# Mutating a nanobody against a polymerase beta nucleotidyltransferase domain

The target, a polymerase beta nucleotidyltransferase domain-containing protein from Verrucomicrobiota: MNALIQSDFMEMNRTTYDWPRPGRISRKEQLEAASEGARLLYAAGANRVWLFGSVAKGQMLGVHSDFDFATEDLPPERYFGCLGALLQRLPLPVDLVELESASETLRQRVLAEGIEMRHAD

The starting binder, a nanobody (VHH): QVQLVESGGGLAKPGGSLRLSCVATGTIDDILIMGWYRQAPGKDRELVAEIIGRSSTKYADSVKGRFTISRDDAKNAVYLQMSDLKSEDTAVYYCNIGAFDPVGGRGDLDPYWGQGTRVTVSS

A model of the two together, with the target as the first chain:
């Protein structure tokens, strides 16, 4: 894995998105960022996308919060590229879960707590 | 190898129009993102407009209603129609294309950048 190339890509693209200060974003900004993430995942081929975890539940955790996304039918070969793009474009760290390979416990958490994101055609 | 060929920049008067074009040459597959960025002297590079996938568009607030991005899949081209130009639109405009790795890669989303085309808006 080439961490230097990943870092250069992330640095260059971060200057192109106008997010507020990292670690302190409003609820509106959290949902806008999550919508941007879902838009990318749908464009990459996911059939369904959820936001789950603390951001979906509306918790204010500051710099400890992550965007937690789950997908159905994302092409497996695009997983890493999507994760990298999300990390680069969004103002918080990102976890990306493929439901097809998730444990039953995690799958049930996504379905119980998650918000299915709007498909932006 | 893949190269991005930009055209359409130049001088314009306030209220005028320009159309920027960017054509990817070479073999490029699995394009996810096409977009335009700009950098004015002394400023950071900023997003102007992008398309993700076939039709999901985003615009900087400063250009909404004046600029339109479009793509032509047959030509691997992206366009920026610029209308009602203002002096603050003066910048070097860069084409950006993001595409997934084809063979032997990690599946990264790789960026490709043009060399830039200058747009000057002045009386």
């Amino acid at each position: 894995m080439n961490a230097l190339i990943q870092s250069d890509f992330m640095e260059m693209n971060r200057t192109t998105y106008d997010w507020p200060r990292p670690g302190r974003i409003s609820r509106k900004e959290q949902l806008e960022a999550a919508s941007e993430g879902a838009r990318l995942l749908y464009a990459a081929g996911a059939n369904r996308v959820w936001l789950f975890g603390s951001v979906a539940k509306g918790q204010m955790l500051g710099v400890h919060s992550d965007f937690d996304f789950a997908t159905e039918d994302l092409p497996p070969e695009r997983y890493f590229g999507c994760l990298g793009a999300l990390l680069q474009r969004l103002p918080l760290p990102v976890d990306l879960v493929e439901l097809e390979s998730a444990s039953e416990t995690l799958r049930q958490r996504v379905l119980a707590e998650g918000i299915e994101m709007r498909h932006a055609d | 190898q893949v190269q991005l060929v930009e055209s359409g920049g130049g001088l314009a008067k306030p209220g005028g129009s320009l159309r920027l074009s960017c054509v990817a040459t070479g073999t490029i597959d699995d394009i996810l993102i096409m977009g335009w960025y700009r950098q004015a002297p002394g400023k950071d590079r900023e997003l102007v407009a992008e398309i993700i996938g076939r039709s999901s568009t985003k615009y900087a607030d400063s250009v909404k209603g004046r600029f339109t991005i479009s793509r032509d899949d047959a030509k691997n081209a992206v366009y920026l129609q610029m209308s009602d130009l203002k002096s603050e639109d003066t910048a070097v405009y860069y084409c950006n294309i993001g595409a997934f790795d084809p063979v032997g890669g990690r599946g990264d989303l790789d960026p490709y950048w043009g060399q830039g085309t200058r747009v000057t808006v002045s009386s």

The site spans helical stretches around target Arg39, Arg78 and Arg89, plus loop residues such as Tyr17. Numbering is sequential along each chain, not an antibody scheme. All structures and outcomes are computed, and none has been confirmed by experiment. Each mutant is built on and compared with the template, the best binder so far. Residues belong to the binder unless marked as the target's.

## p.Leu32Met, p.Glu50Asp and p.Lys58Gln

Is binding better after these three mutations, or not?

Result: Not. It is predicted to be far worse. In the template, CDR1 Leu32 packs against target Leu40, Ala43 and Ala44. In CDR2, Glu50 bonds to target Tyr17 and Arg89, and Lys58 rests on that tyrosine. The mutant cannot be placed reliably, and no single mutation can be blamed.

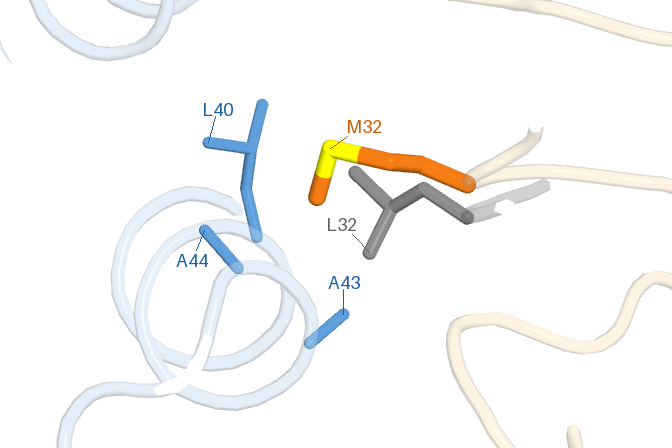
Close-up of p.Leu32Met by target Leu40, Ala43 and Ala44, with the old side chain gray, the new one orange and target residues blue. Only one of the repeated predictions is pictured each time, with dashes for its possible hydrogen bonds; the text follows the consensus of the predictions, so the two can differ.

## p.Glu50Ala

Would p.Glu50Ala be considered an affinity-maturing change?

Result: No, it sharply erodes predicted affinity. Alanine can form neither Glu50's salt bridge with target Arg89 nor its hydrogen bond to target Tyr17, and no dependable pose emerges. These bonds apparently outweigh any repulsion from nearby target Glu36.

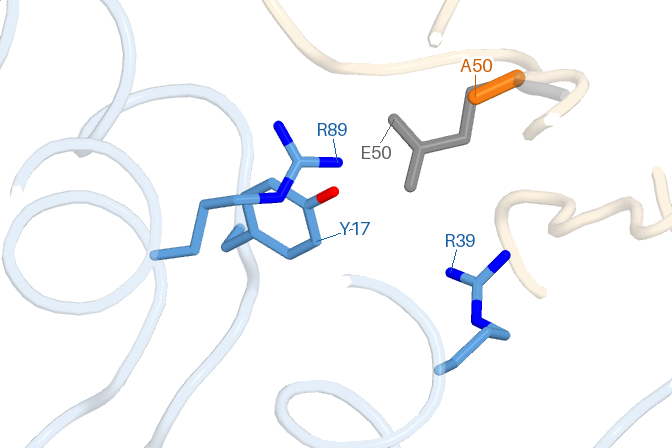
p.Glu50Ala laid onto the template's pose, with target Tyr17, Arg39 and Arg89.

## p.Asp30Trp, p.Ile52Pro and p.Pro111Lys

What would you expect if this trio were applied to the binder?

Result: Expect much weaker binding. CDR1 Asp30 normally pairs with target Arg78, CDR2 Ile52 lies against target Arg39, and CDR3 Pro111 meets target Phe9. The mutant's placement is uncertain. Losing the acid or restricting the CDR2 backbone could each contribute.

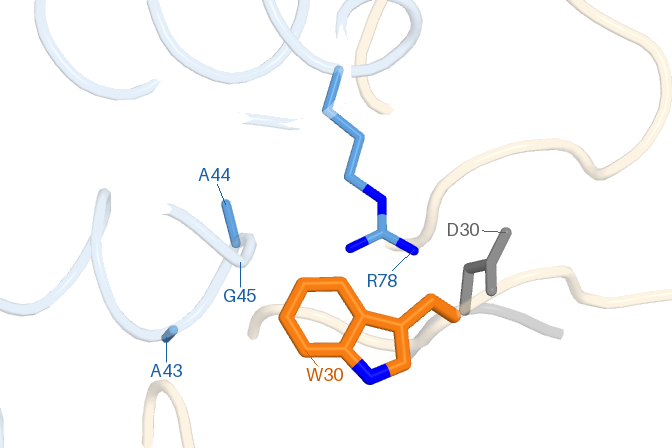
p.Asp30Trp with target Ala43, Ala44, Gly45 and Arg78.

## p.Gly107Asn, p.Asp108Asn and p.Leu109Ala

Do these mutations make the binder bind the target better?

Result: No, it is predicted to bind far worse. This CDR3 stretch lies along target Gly81: Gly107 makes a backbone-to-backbone hydrogen bond, Asp108 grazes it and Leu109 packs against it. Altering all three may spoil that close fit, though the model offers no trustworthy arrangement to inspect.

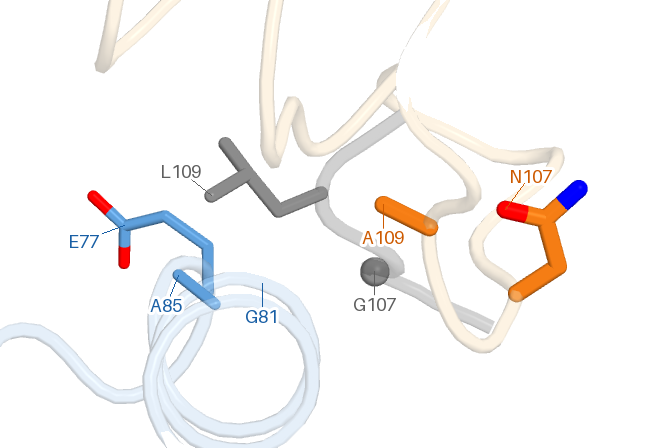
p.Leu109Ala and p.Gly107Asn with target Glu77, Gly81 and Ala85.

## p.Asp30Ala

Would the p.Asp30Ala mutant hurt the binder's grip on the target?

Result: Yes, it would weaken predicted binding. The salt bridge to target Arg78 dwindles to a glancing touch, and the binder shifts. The acid probably helps anchor CDR1.

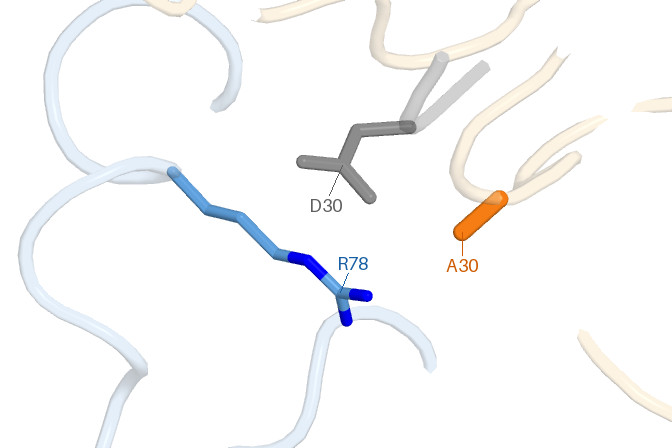
p.Asp30Ala with target Arg78.

## p.Arg106Trp

Is binding better after p.Arg106Trp, or not?

Result: Not. The prediction is far worse. Arg106 in CDR3 packs against target Phe80. Tryptophan might seem a natural partner for that ring, yet no convincing complex forms. Its rigid bulk may fit poorly where a flexible chain is accepted.

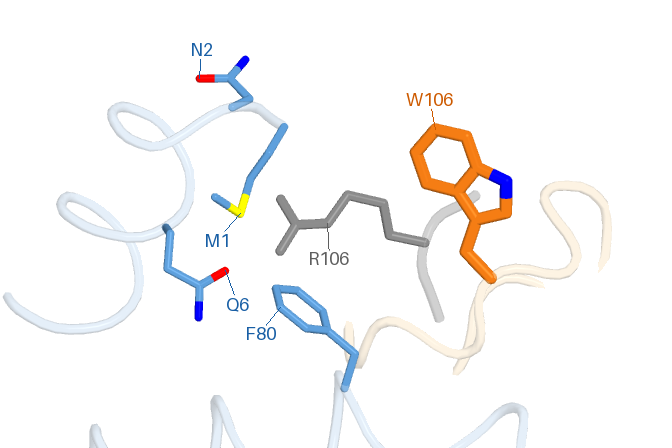
p.Arg106Trp laid onto the template's pose, with target Met1, Asn2, Gln6 and Phe80.

## p.Ser55Gly

Would p.Ser55Gly count as affinity maturation?

Result: No, it erodes predicted affinity. CDR2 Ser55 only brushes target Asp121, and glycine keeps no steady contact. So small a contact is a thin explanation, and extra loop flexibility may also matter.

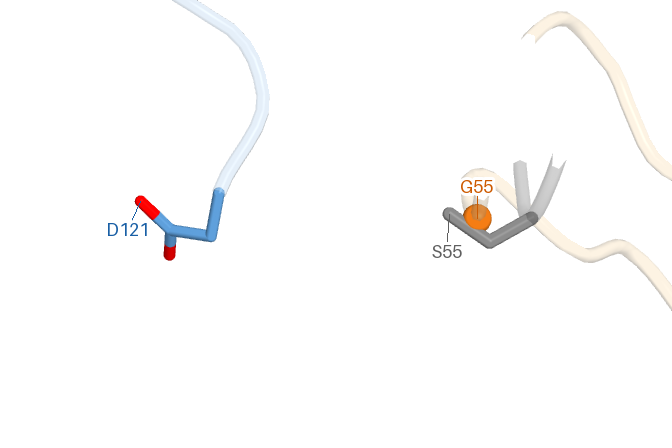
p.Ser55Gly with target Asp121.

## p.Arg106Ala

What would you expect from p.Arg106Ala?

Result: Expect weaker binding, likely. Packing on target Phe80 gives way to a faint touch on target Glu77, and Phe100, also in CDR3, loses target Cys82. Alanine may be too small to support the loop, just as tryptophan may be too large.

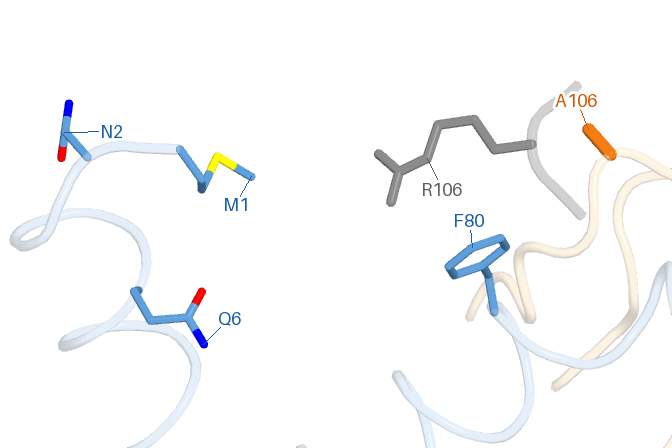
p.Arg106Ala with target Met1, Asn2, Gln6 and Phe80.

## p.Gly107Pro, p.Asp108Asn and p.Pro111Ala

Does this combination make the binder bind better?

Result: No, modelled binding goes down. Pro107, which has no backbone NH, packs against target Glu77, and the hydrogen bond to target Gly81 disappears. Asn108 still skims target Phe80 and Gly81, while Ala111 lets go of target Phe9. Either loss could be responsible.

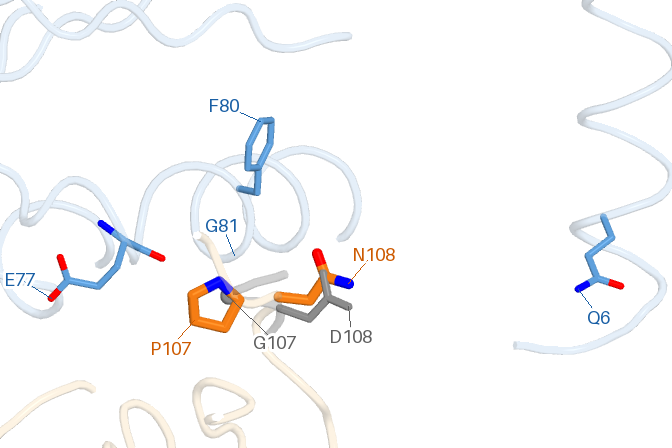
p.Gly107Pro and p.Asp108Asn with target Gln6, Glu77, Phe80 and Gly81.

## p.Ile52Gly, p.Gly98Gln and p.Arg106Pro

Would these mutations hurt the binder's grip?

Result: Yes, they would greatly weaken predicted binding. They remove the side chains that lie against target Arg39 and Phe80, and add one at CDR3 position 98, which has no steady target contact. The docking becomes unreliable, and the three effects cannot be separated.

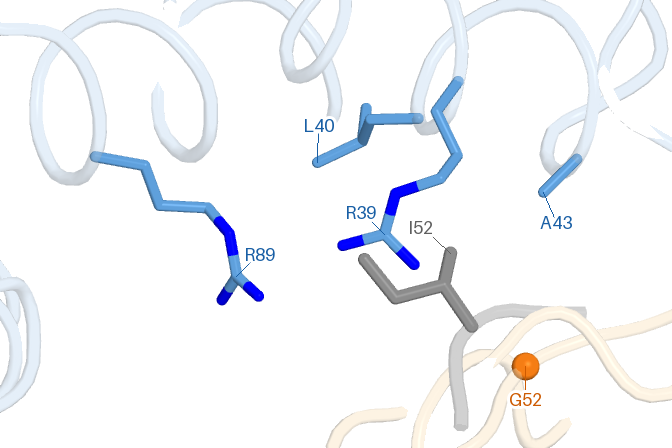
p.Ile52Gly laid onto the template's pose, with target Arg39, Leu40, Ala43 and Arg89.

## p.Gly98Gln

Is binding better after p.Gly98Gln alone, or not?

Result: Better, yes, by prediction, and this mutant becomes the template. The pose shifts, but neither glycine nor glutamine steadily touches the target, so direct contact does not explain the gain. Replacing glycine may steady the base of CDR3. The preceding mutant shows how a helpful mutation can be hidden by its companions.

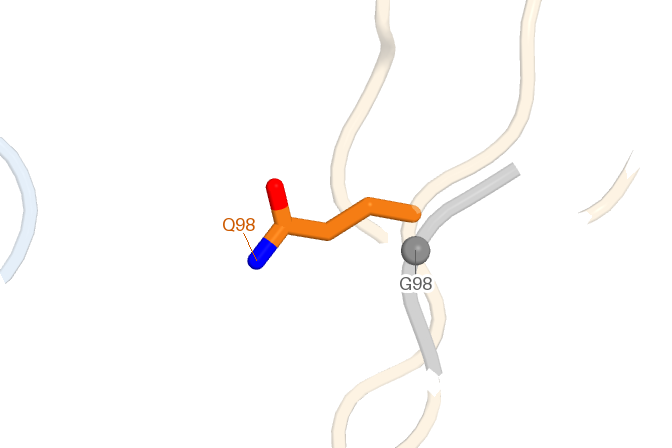
p.Gly98Gln, with no target residue close enough to be drawn.

## p.Phe100Tyr, p.Asp108Glu and p.Pro111Glu

Would this set be considered affinity-maturing?

Result: No, predicted affinity falls steeply. In the new template, Phe100 nestles among target Ala44, Arg78, Gly81 and Cys82, Asp108 grazes target Gly81, and Pro111 has no steady partner. The mutant finds no secure position. An added hydroxyl may suit that snug patch poorly, but the glutamates could also be responsible.

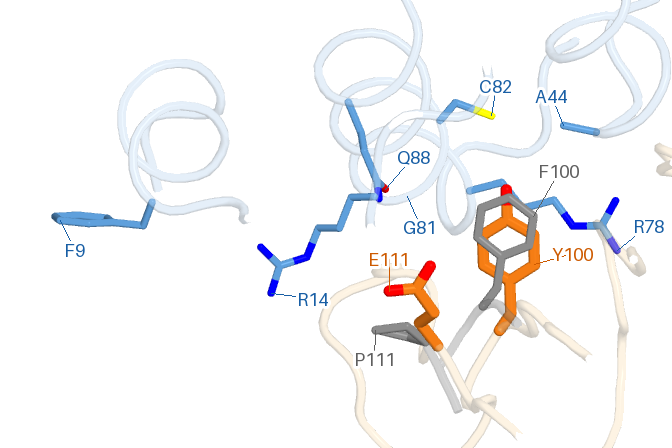
p.Phe100Tyr and p.Pro111Glu with target residues including Phe9, Ala44, Arg78, Gly81 and Cys82.

## p.Leu109His

What would you expect if p.Leu109His were applied?

Result: Expect much weaker binding. Leucine packs on target Gly81, whereas histidine packs on target Phe80 and Gly84 and hydrogen-bonds to the former's backbone. The binder moves: Ile33 gains target Arg89 and Ile52 gains target Ala43, but Leu32 loses that alanine and Gly107 loses its backbone bond. The new contacts apparently fail to repay the displacement.

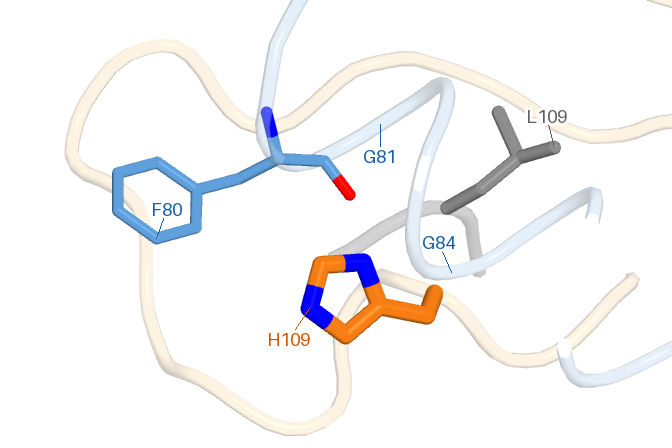
p.Leu109His with target Phe80, Gly81 and Gly84, the old binder laid onto the new pose.

## p.Ile33Thr

Does p.Ile33Thr make the binder bind better?

Result: No, predicted binding stays about the same, and the template is unchanged. Either side chain at this CDR1 position only brushes target Arg89, which may explain the tolerance. Ile52 gains packing on target Arg39, and Lys58 on target Glu36, without evident benefit.

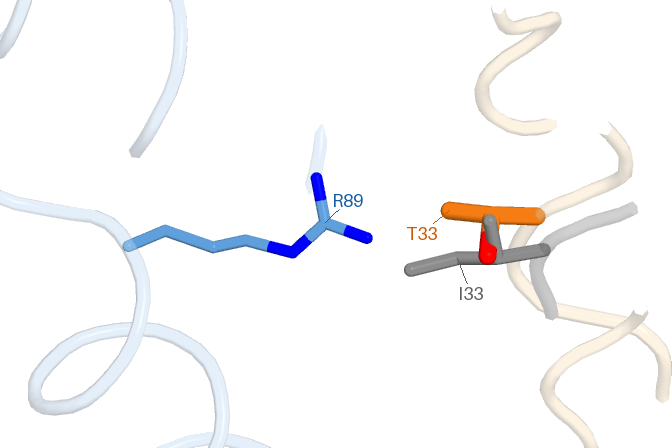
p.Ile33Thr with target Arg89.

## p.Gly107Phe

Would p.Gly107Phe hurt the binder's grip?

Result: Yes, it is expected to weaken binding. Like proline earlier, phenylalanine trades the backbone bond with target Gly81 for packing on target Glu77. Glycine probably lets the loop approach the helix more closely.

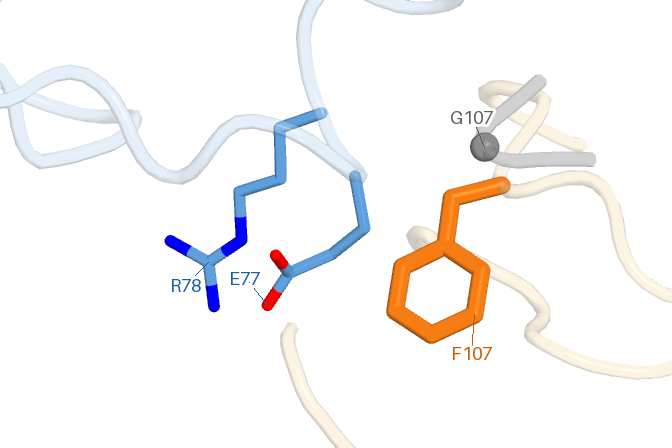
p.Gly107Phe with target Glu77 and Arg78.

## p.Ile52Trp, p.Ser56Leu and p.Lys58Glu

Is binding better after these CDR2 mutations, or not?

Result: Not. It is modelled as far worse. In the template, Ile52 lightly touches target Leu40, Ala43 and Arg89, Ser56 hydrogen-bonds to target Arg39, and Lys58 forms a salt bridge with target Glu36. No reliable pose survives. Crowding, loss of the hydroxyl and charge reversal are all plausible causes.

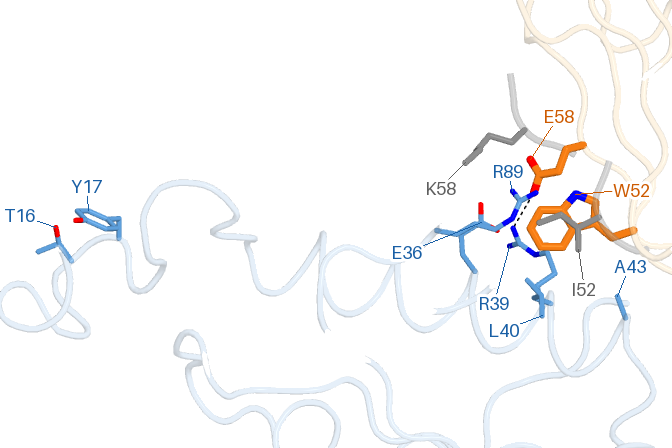
p.Ile52Trp and p.Lys58Glu with target residues including Tyr17, Glu36, Arg39 and Arg89.

## p.Glu50Asp, p.Ser56Ala and p.Phe100Asn

Would these mutations mature affinity?

Result: No, they severely erode predicted affinity. The acid facing target Arg89 is shortened, the hydroxyl serving target Arg39 is removed, and the ring beside target Ala44 and Arg78 becomes a small amide. The complex is left poorly defined, with no one cause isolated.

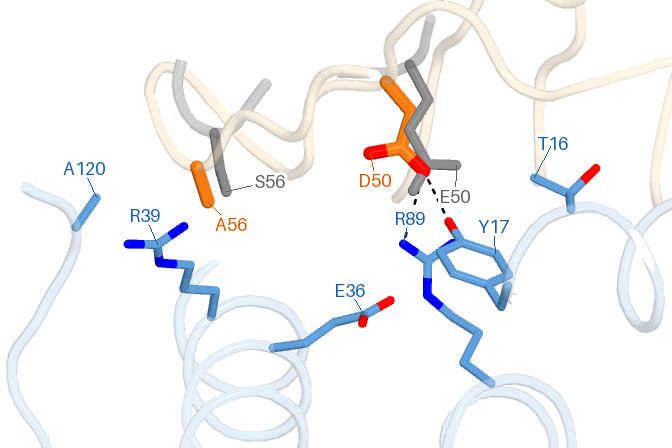
p.Glu50Asp and p.Ser56Ala with target residues including Tyr17, Glu36, Arg39 and Arg89.

## p.Ile33Thr, p.Arg106Leu and p.Asp110His

What would you expect from these three together?

Result: Expect stronger binding, probably, and all three are carried forward. Thr33 grazes target Leu40 and Arg89. Leu106 keeps arginine's light touch on target Glu77 but not Phe80, and CDR3 position 110 has no steady contact before or after. As the pose shifts, Phe100 loses target Cys82 and Gly107 loses its backbone bond.

Ile52 gains packing on target Arg39, and Lys58 on target Glu36, but both also do so with p.Ile33Thr alone, which is neutral. The contacts therefore leave the gain unexplained. It presumably needs Leu106, His110 or both.

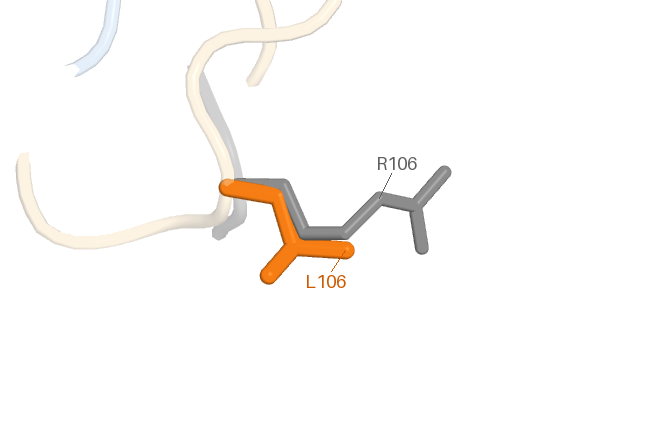
p.Arg106Leu, the old binder laid onto the new pose, with no target residue close enough to be drawn.

## What this target wants from a binder

The best design overall carries p.Ile33Thr, p.Gly98Gln, p.Arg106Leu and p.Asp110His: QVQLVESGGGLAKPGGSLRLSCVATGTIDDILTMGWYRQAPGKDRELVAEIIGRSSTKYADSVKGRFTISRDDAKNAVYLQMSDLKSEDTAVYYCNIQAFDPVGGLGDLHPYWGQGTRVTVSS

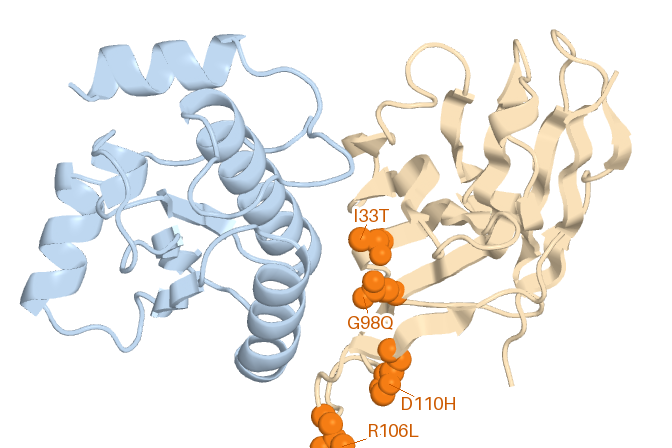
The whole final complex, with the target pale blue, the binder pale orange and side chains that differ from the start as orange spheres.

This design is predicted to bind far better than the start, with a confidently modelled interface, although none of its mutated residues is a main contact.

The predictions favor acids facing the target's arginines: Asp30 for Arg78 and Glu50 for Arg89, each supported by a single mutant. They also favor keeping the small hydroxyl of Ser55, which now hydrogen-bonds to target Asp121, along with Gly107 and the nonpolar Leu109.

Other contacts are worth preserving, though mutated only in combination. Hydrophobic Leu32, Ile52 and Phe100 cover the patch around target Leu40 and Ala44, Ser56 hydrogen-bonds to target Arg39, and positive Lys58 pairs with target Glu36. Framework Glu46, Leu47 and Ala60, never mutated, pack around target Tyr17.

The predictions disfavor removing the anchoring acids, placing bulky rings at 106 or 107, trimming 106 to alanine, or putting histidine at 109. They favor leaving the main contacts intact and tuning CDR3 around them, with glutamine at 98 and, as a set with Thr33, leucine at 106 and histidine at 110.